# Shaping a Nanobody Interface on OsmC

How does a binder hold a surface built largely from loops, where charged side chains sit beside prolines and exposed backbone? Polar groups give up water when buried and need well-placed partners in return, while nonpolar patches need a matching shape. This was the problem posed by a site on the osmotically inducible protein OsmC from Thioalkalivibrio, approached here with a 119-residue nanobody. All structures and effects on binding were computed, and none was tested by experiment.

Target sequence: MANDSTRSLILGRDHDGNLAMRSADHSDKPGALGYDPLQHLAISLGSCLLEFCDRFLSRRGYPRAAELEVTWTFDARRCRVSTLQSELRLPINLEEGEQTSLERMLAQCPIHQALEGPLEVPTRVRLTHARRPAPA

Starting nanobody: QVKLQESGGGLVQPGESLTLSCAVSVRDFSESYFGWYRQAPGKQREMVASINDKLLERYLDSVKGRFTVSRDNTKNTVKLQMNSLKPEDTAIYYCNAVVFEDDRWNQYWGQGTQVTVSS

Predicted starting complex, target first:
């Protein structure tokens, strides 16, 4: 039974620069990778935004210190995500104008752009096994 | 525990020099990022100078050529050499560090040291 929900997760980078899950709200049905499909959606958006943020930071000699919280709401009656939002947190001080430049860089994230639409997402069913029916 | 302790502030005449020092107690000083910030009464805190782990220096335009930031990875100190001081440089100067600790980057501030340039 699905209920309306609001969940979040926080992504960051470890000391070696690898993507790290800082926290994630509970999932009732995680898959083999440890997350449910909506968490994977949030991870996809969050990791893309972090890569663009890291590009901005590295070019300016800043540490790759950002953390990104992705929060989404699920509308159970419509079986859909109704909101998906992100908040970038930086424990560094940006100079005047750099925050605007960072926001422009983040807007180039292709996952963010895809989610704003329009995007065609056709799904085709192909049956790969067909057998000759037995003679009557 | 991360600790930042500034020293070297004081009262000086225009045109004189001061050296600010920040003693830093951190686990990975050489991999940390440091800066000097200042705040005058009624104004917002602003970056004056910064130095990253690869010795890249950045400066506020109004202090370029007069101030020099440096770090000593063996003494765990960060310094700001302030030459040709002007009354406009009067402010509390803060040491800032961005440090990887507890599996994340954290920002720390010192308590500040007062620099007063008489008018």
């Amino acid at each position: 039974m699905a209920n309306d929900s609001t969940r979040s997760l926080i992504l960051g980078r470890d000391h070696d620069g690898n993507l790290a899950m800082r926290s994630a709200d509970h999932s009732d049905k995680p898959g083999a990778l440890g997350y449910d499909p909506l968490q994977h959606l949030a991870i996809s958006l969050g990791s893309c935004l972090l890569e663009f943020c890291d590009r901005f930071l590295s070019r300016r000699g800043y540490p790759r210190a950002a953390e990104l919280e992705v929060t989404w709401t699920f509308d159970a009656r419509r079986c859909r995500v109704s909101t998906l939002q992100s908040e970038l947190r930086l424990p560094i001080n940006l100079e005047e104008g750099e925050q605007t430049s960072l926001e422009r860089m983040l807007a180039q994230c292709p996952i963010h752009q895809a989610l704003e639409g329009p995007l065609e997402v056709p799904t085709r069913v192909r049956l790969t096994h067909a057998r000759r029916p037995a003679p009557a | 525990q991360v600790k930042l302790q500034e020293s070297g502030g004081g009262l000086v005449q225009p045109g004189e020099s001061l050296t600010l020092s920040c003693a830093v107690s951190v686990r990975d000083f050489s991999e940390s990022y440091f800066g000097w910030y200042r705040q005058a009464p009624g104004k917002q805190r602003e970056m004056v100078a910064s130095i990253n782990d690869k010795l890249l220096e950045r400066y506020l335009d109004s202090v370029k050529g007069r101030f020099t930031v440096s770090r000593d990875n063996t003494k765990n100190t960060v310094k700001l050499q302030m030459n040709s001081l002007k009354p406009e440089d009067t402010a509390i100067y803060y040491c800032n560090a961005v440090v990887f600790e507890d599996d994340r980057w954290n920002q720390y501030w010192g308590q500040g040291t007062q620099v007063t340039v008489s008018s």

Residues are numbered sequentially along each chain, not by an antibody scheme. Every edit was made in the binder, and each trial was compared with the baseline, the best design up to that point.

In the starting model, CDR3 reached target D14, H15, R22, E67 and the loops around P63 and N93. Binder Y33 lay against target Y62 and P63, and binder R58 formed salt bridges with target E95 and E98.

## Trial 1

The combination Y33->L/F100->L/D103->E ranked far lower than the starting design. Binder Y33 in CDR1 had rested on target Y62 and P63. In CDR3, F100 had covered target D14 and H15, and the D103 backbone had hydrogen-bonded to target R22. The variant could not be docked reliably, so its contacts were unknown. It replaced aromatic rings and lengthened an acid all at once, and no single edit could be blamed.

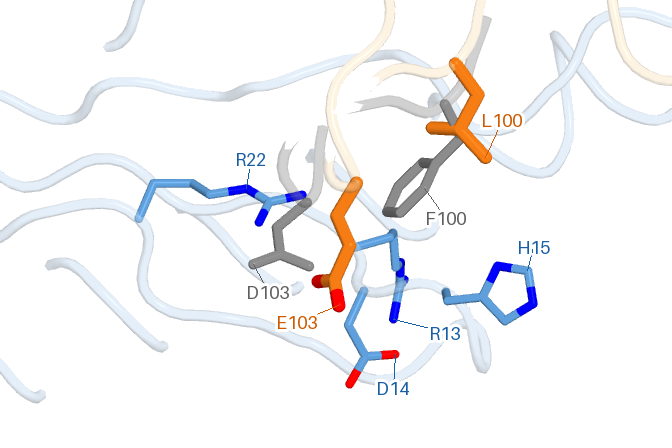
Edits D103->E and F100->L near target R13, D14, H15 and R22, with old side chains gray, new ones orange and target residues blue. Here and below, any dashes link polar atoms that lie close in one sampled model; the text counts only contacts that most of the models share.

## Trial 2

Q107->N in CDR3 ranked higher and became the baseline. Glutamine had packed against target P91 and hydrogen-bonded to target N93. Asparagine kept these contacts and added a hydrogen bond to the P91 backbone, while binder N96 gained one to target N93. Shortening the side chain by a methylene probably placed the same amide where it could serve the loop better.

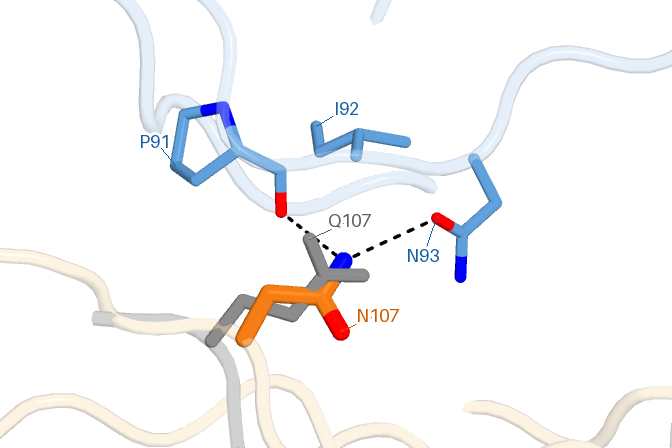
Edit Q107->N beside target P91, I92 and N93.

## Trial 3

N96->T in CDR3 came out behind in the prediction. The asparagine's hydrogen bond to target N93 gave way to a glancing contact, and framework Y37 moved its own hydrogen bond to the N93 backbone. Threonine is polar too, but its hydroxyl sits closer to the main chain and apparently could not replace the amide.

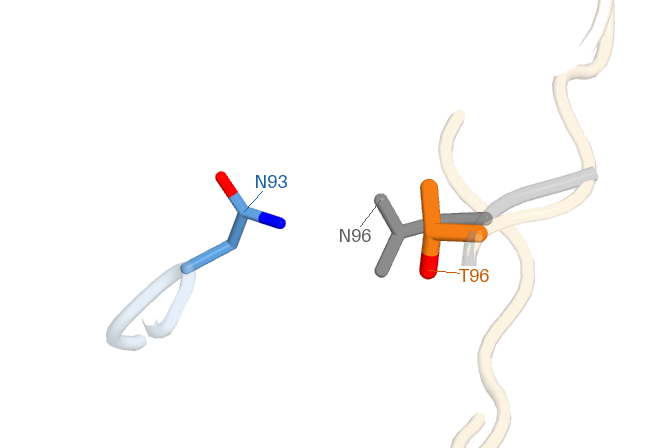
Edit N96->T beside target N93.

## Trial 4

N106->G in CDR3 was computed to be favorable and was carried forward. Asparagine had made no lasting contact with the target, and glycine only grazed target P91. Removing an unpartnered amide may have helped the loop settle, but the contacts did not explain the gain.

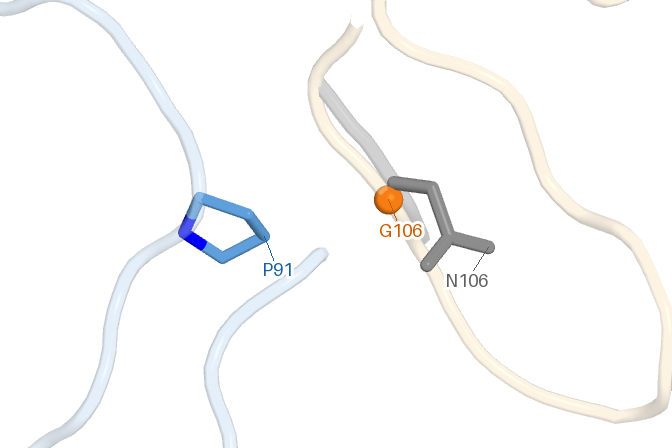
Edit N106->G near target P91.

## Trial 5

Y33->L alone ranked about level with the baseline and was not kept. Leucine lay against target Y62 and P63 just as tyrosine had, and binder V98 regained a contact with target I92 seen in the starting model. This patch seemed to need nonpolar surface more than an aromatic ring. Y33->L by itself was therefore unlikely to account for trial 1.

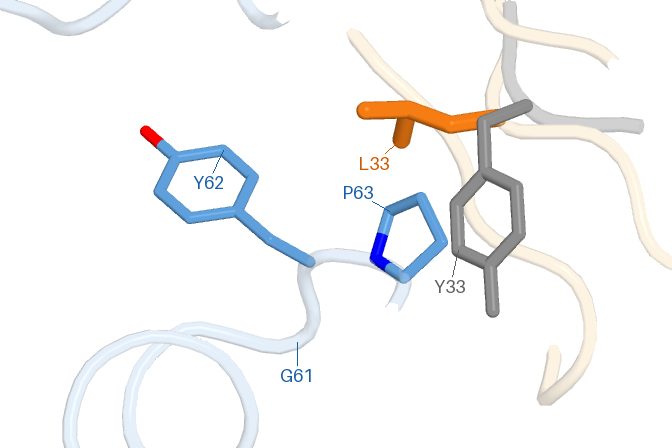
Edit Y33->L against target G61, Y62 and P63.

## Trial 6

D28->T/Y33->L/E57->T came out ahead in the prediction, and all three edits entered the baseline. Position 28 in CDR1 brushed target H15 before and after, while position 57 in CDR2 had no persistent contact either way. L33 again met target Y62 and P63, with binder V98 against target I92.

Because Y33->L had been neutral alone, the gain presumably involved one or both threonines, perhaps together with the leucine. Removing negative charge near target acids might have helped, though no contact showed this.

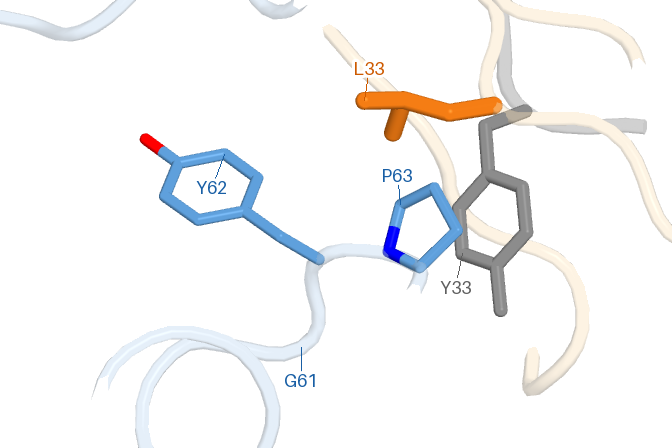
Edit Y33->L, one of this trial's edits, with target G61, Y62 and P63.

## Trial 7

D103->T was computed to be strongly unfavorable. Aspartate's main chain had hydrogen-bonded to target R22, whereas the threonine variant yielded no trustworthy binding geometry. A backbone contact can still depend on its side chain, which influences loop shape, and aspartate may also have suited the nearby positive charge. Neither explanation was established, but the result made D103->E a plausible contributor in trial 1.

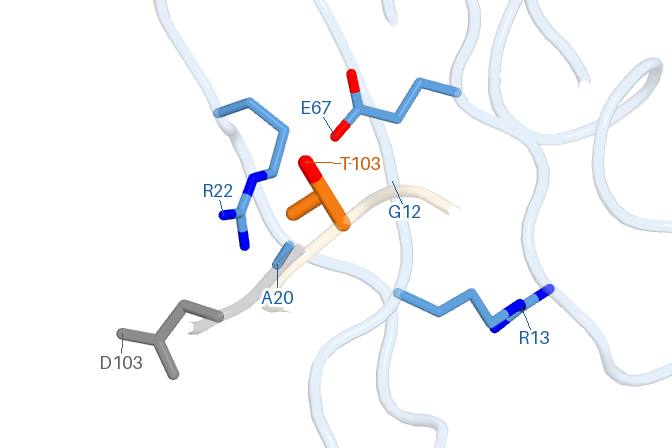
Edit D103->T, with the variant laid onto the earlier design's pose, near target R13, R22 and E67.

## Trial 8

With F34->V/V99->A, the design ranked better and replaced the baseline. Neither position 34 in CDR1 nor position 99 in CDR3 made steady contact with the target, before or after. However, neighboring binder V98 now also packed against target P63. The smaller side chains may have let the loops shift toward that proline, although their separate contributions were unknown.

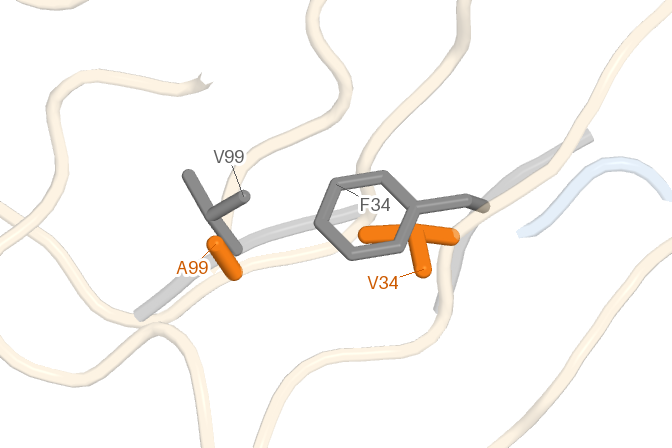
Edits F34->V and V99->A, with no target residue close enough to be drawn.

## Trial 9

L55->R in CDR2 left the ranking essentially unchanged and was not adopted. Neither leucine nor arginine engaged the target in a sustained way. The added charge found no partner, which probably explained why so large a chemical change mattered so little.

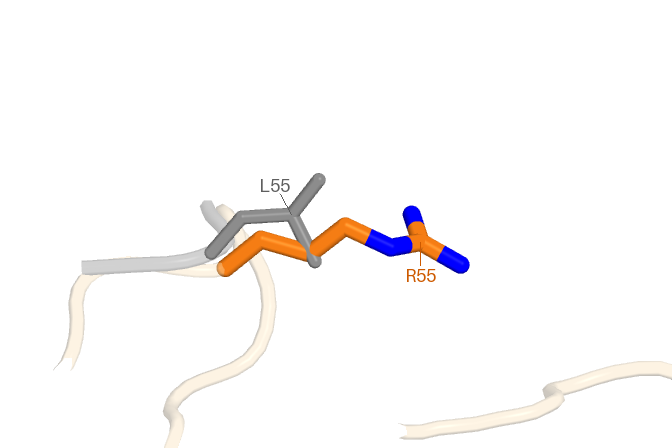
Edit L55->R, with no target residue close enough to be drawn.

## Trial 10

N107->K ranked worse than the baseline. Lysine still touched target P91 and hydrogen-bonded to target N93, but lacked asparagine's bond to the P91 backbone. Binder N96 also lost its hydrogen bond to target N93, and framework W109 no longer rested on that residue. The long, charged side chain appeared to disturb a network that the compact amide had supported.

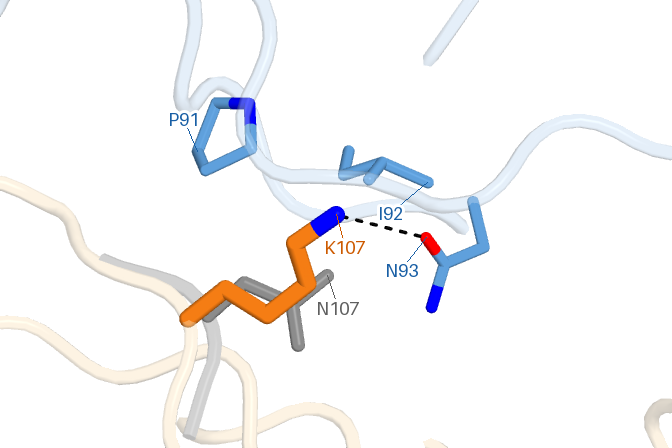
Edit N107->K beside target P91, I92 and N93.

## Trial 11

D102->N in CDR3 made no appreciable difference in the prediction, so the baseline stood. Neither the acid nor the amide held a contact with the target. Although adjacent to the sensitive binder D103, this position seemed not to need its charge.

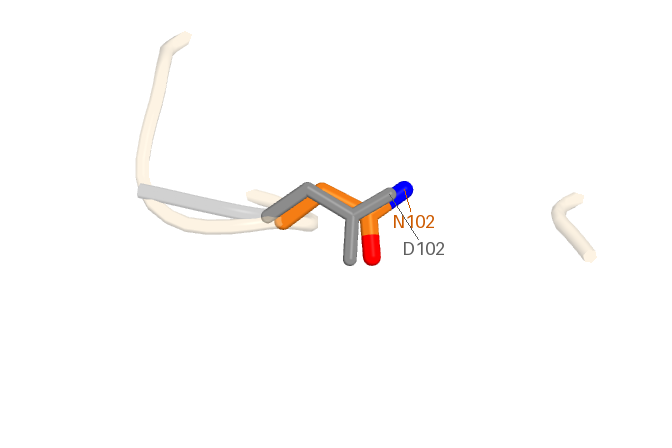
Edit D102->N, with no target residue close enough to be drawn.

## Trial 12

L56->E/D102->N also ranked roughly even and was set aside. Position 56 in CDR2 only skimmed target G61 as either leucine or glutamate, and position 102 still had no steady partner. Binder V98 lost its contact with target P63 without an evident penalty, which cautioned against crediting that contact alone for trial 8.

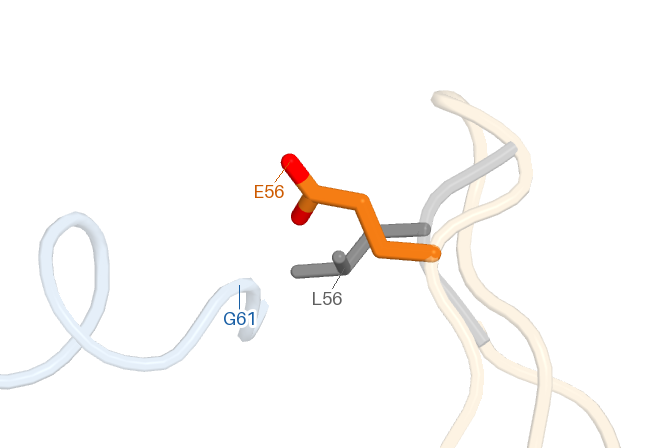
Edit L56->E near target G61.

## Trial 13

N96->S was computed to be unfavorable. Serine did not maintain asparagine's hydrogen bond to target N93, or any other stable contact. Binder N107 lost its hydrogen bonds to target N93 and the P91 backbone, and binder W109 lost its packing on N93. The amide at position 96 thus seemed to help hold its neighbors in place.

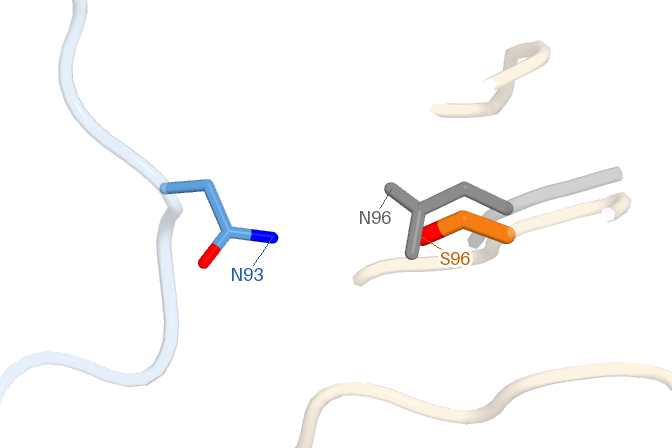
Edit N96->S beside target N93.

## Trial 14

N96->T, now tried on the updated baseline, again ranked lower. Threonine lost steady contact with target N93, and binder N107 and W109 suffered the same losses as with serine. Since both the branched and the unbranched hydroxyl side chains fell short, the likely cause was the missing reach and bonding geometry of the amide.

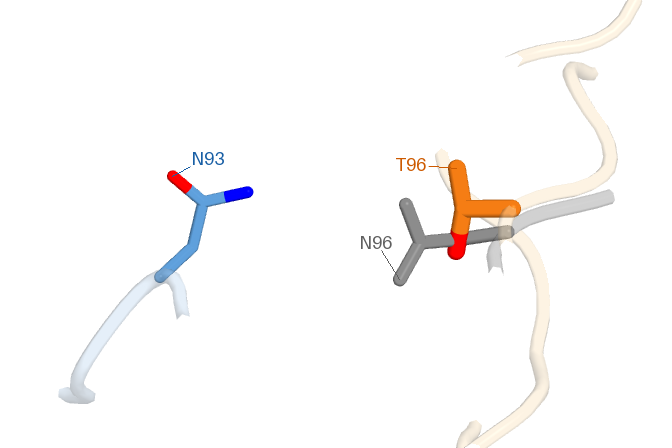
Edit N96->T on the updated baseline, beside target N93.

## Trial 15

N107->S came out behind in the prediction. Serine stayed against target P91 but made none of asparagine's hydrogen bonds. Binder Y37 and N96 lost theirs to target N93, and binder V98 left target P63. New packing between binder R58 and target E95 did not make up the difference. Serine was probably too short, whereas glutamine and lysine were too long to fit as asparagine did.

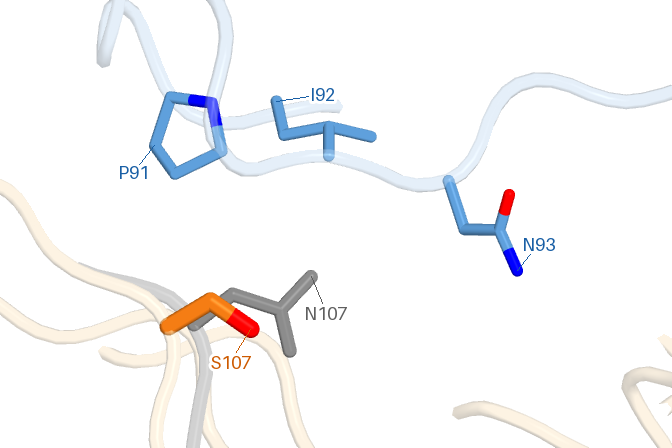
Edit N107->S beside target P91, I92 and N93.

## Trial 16

G106->T ranked on a par with the baseline, and glycine was retained. Both residues made only slight contact with target P91. Binder E31 recovered a hydrogen bond to target H15, while binder V98 lost its packing on target P63. Tolerance of threonine suggested that the gain in trial 4 came from removing asparagine more than from glycine's flexibility.

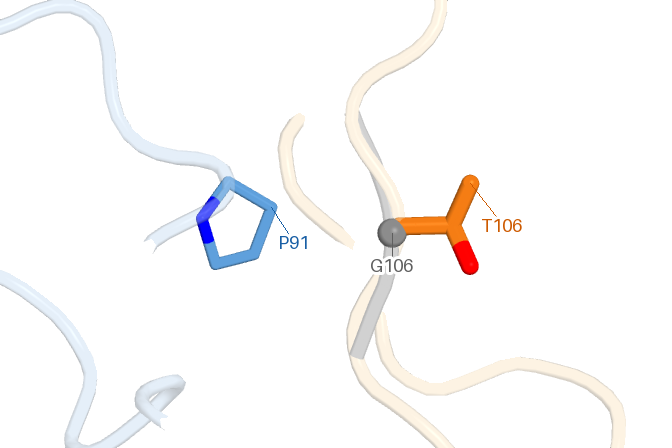
Edit G106->T near target P91.

## Trial 17

R58->Y/D103->Y ranked far worse. R58 in CDR2 had hydrogen-bonded to target Y62 and the R60 backbone, packed against Y62, and paired with the charges of target E95 and E98. Tyrosine only hydrogen-bonded to and lay against E95. Binder Y103, meanwhile, preserved the backbone hydrogen bond to target R22, so that bond did not strictly require aspartate.

A neutral phenol cannot replace the salt bridges of a guanidinium group, making R58->Y the more visible suspect. It was never tested alone, however, and D103->Y could also have contributed.

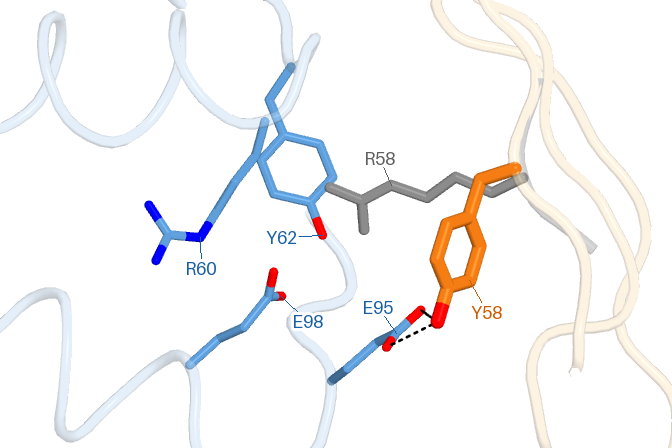
Edit R58->Y among target R60, Y62, E95 and E98.

## What this target wants from a binder

The best design overall came from trial 8 and carried D28->T/Y33->L/F34->V/E57->T/V99->A/N106->G/Q107->N. It ranked far higher than the start, and its interface was predicted with confidence.

Final nanobody: QVKLQESGGGLVQPGESLTLSCAVSVRTFSESLVGWYRQAPGKQREMVASINDKLLTRYLDSVKGRFTVSRDNTKNTVKLQMNSLKPEDTAIYYCNAVAFEDDRWGNYWGQGTQVTVSS

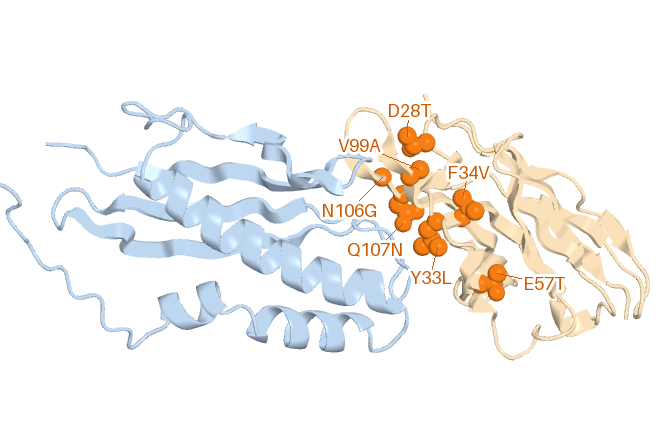
The final complex, with the target pale blue, the binder pale orange and side chains that differ from the start shown as orange spheres.

The predictions most clearly favored asparagines at binder positions 96 and 107, hydrogen-bonding to target N93 and, from 107, to the P91 backbone. Framework Y37 and W109 completed this cluster. Nonpolar side chains suited the target surface formed by Y62, P63, A65 and I92, which was covered by binder L33, V98 and W105. Either leucine or tyrosine served at position 33.

The predictions also favored keeping binder D103 by target R22 and, on less direct evidence, binder R58 by target E95 and E98. Binder F100 on target D14 and H15, N52 on the target G61 backbone and R104 by target E67 persisted, but none was tested in isolation. Away from the main contacts, smaller side chains at 34 and 99 were favored as a pair, and glycine or threonine suited 106.

The changes to avoid, according to the predictions, were short hydroxyl side chains at 96, longer or shorter replacements for N107, and threonine at 103. Altering charge at 55, 56 or 102, where no charged partner was engaged, offered no computed benefit.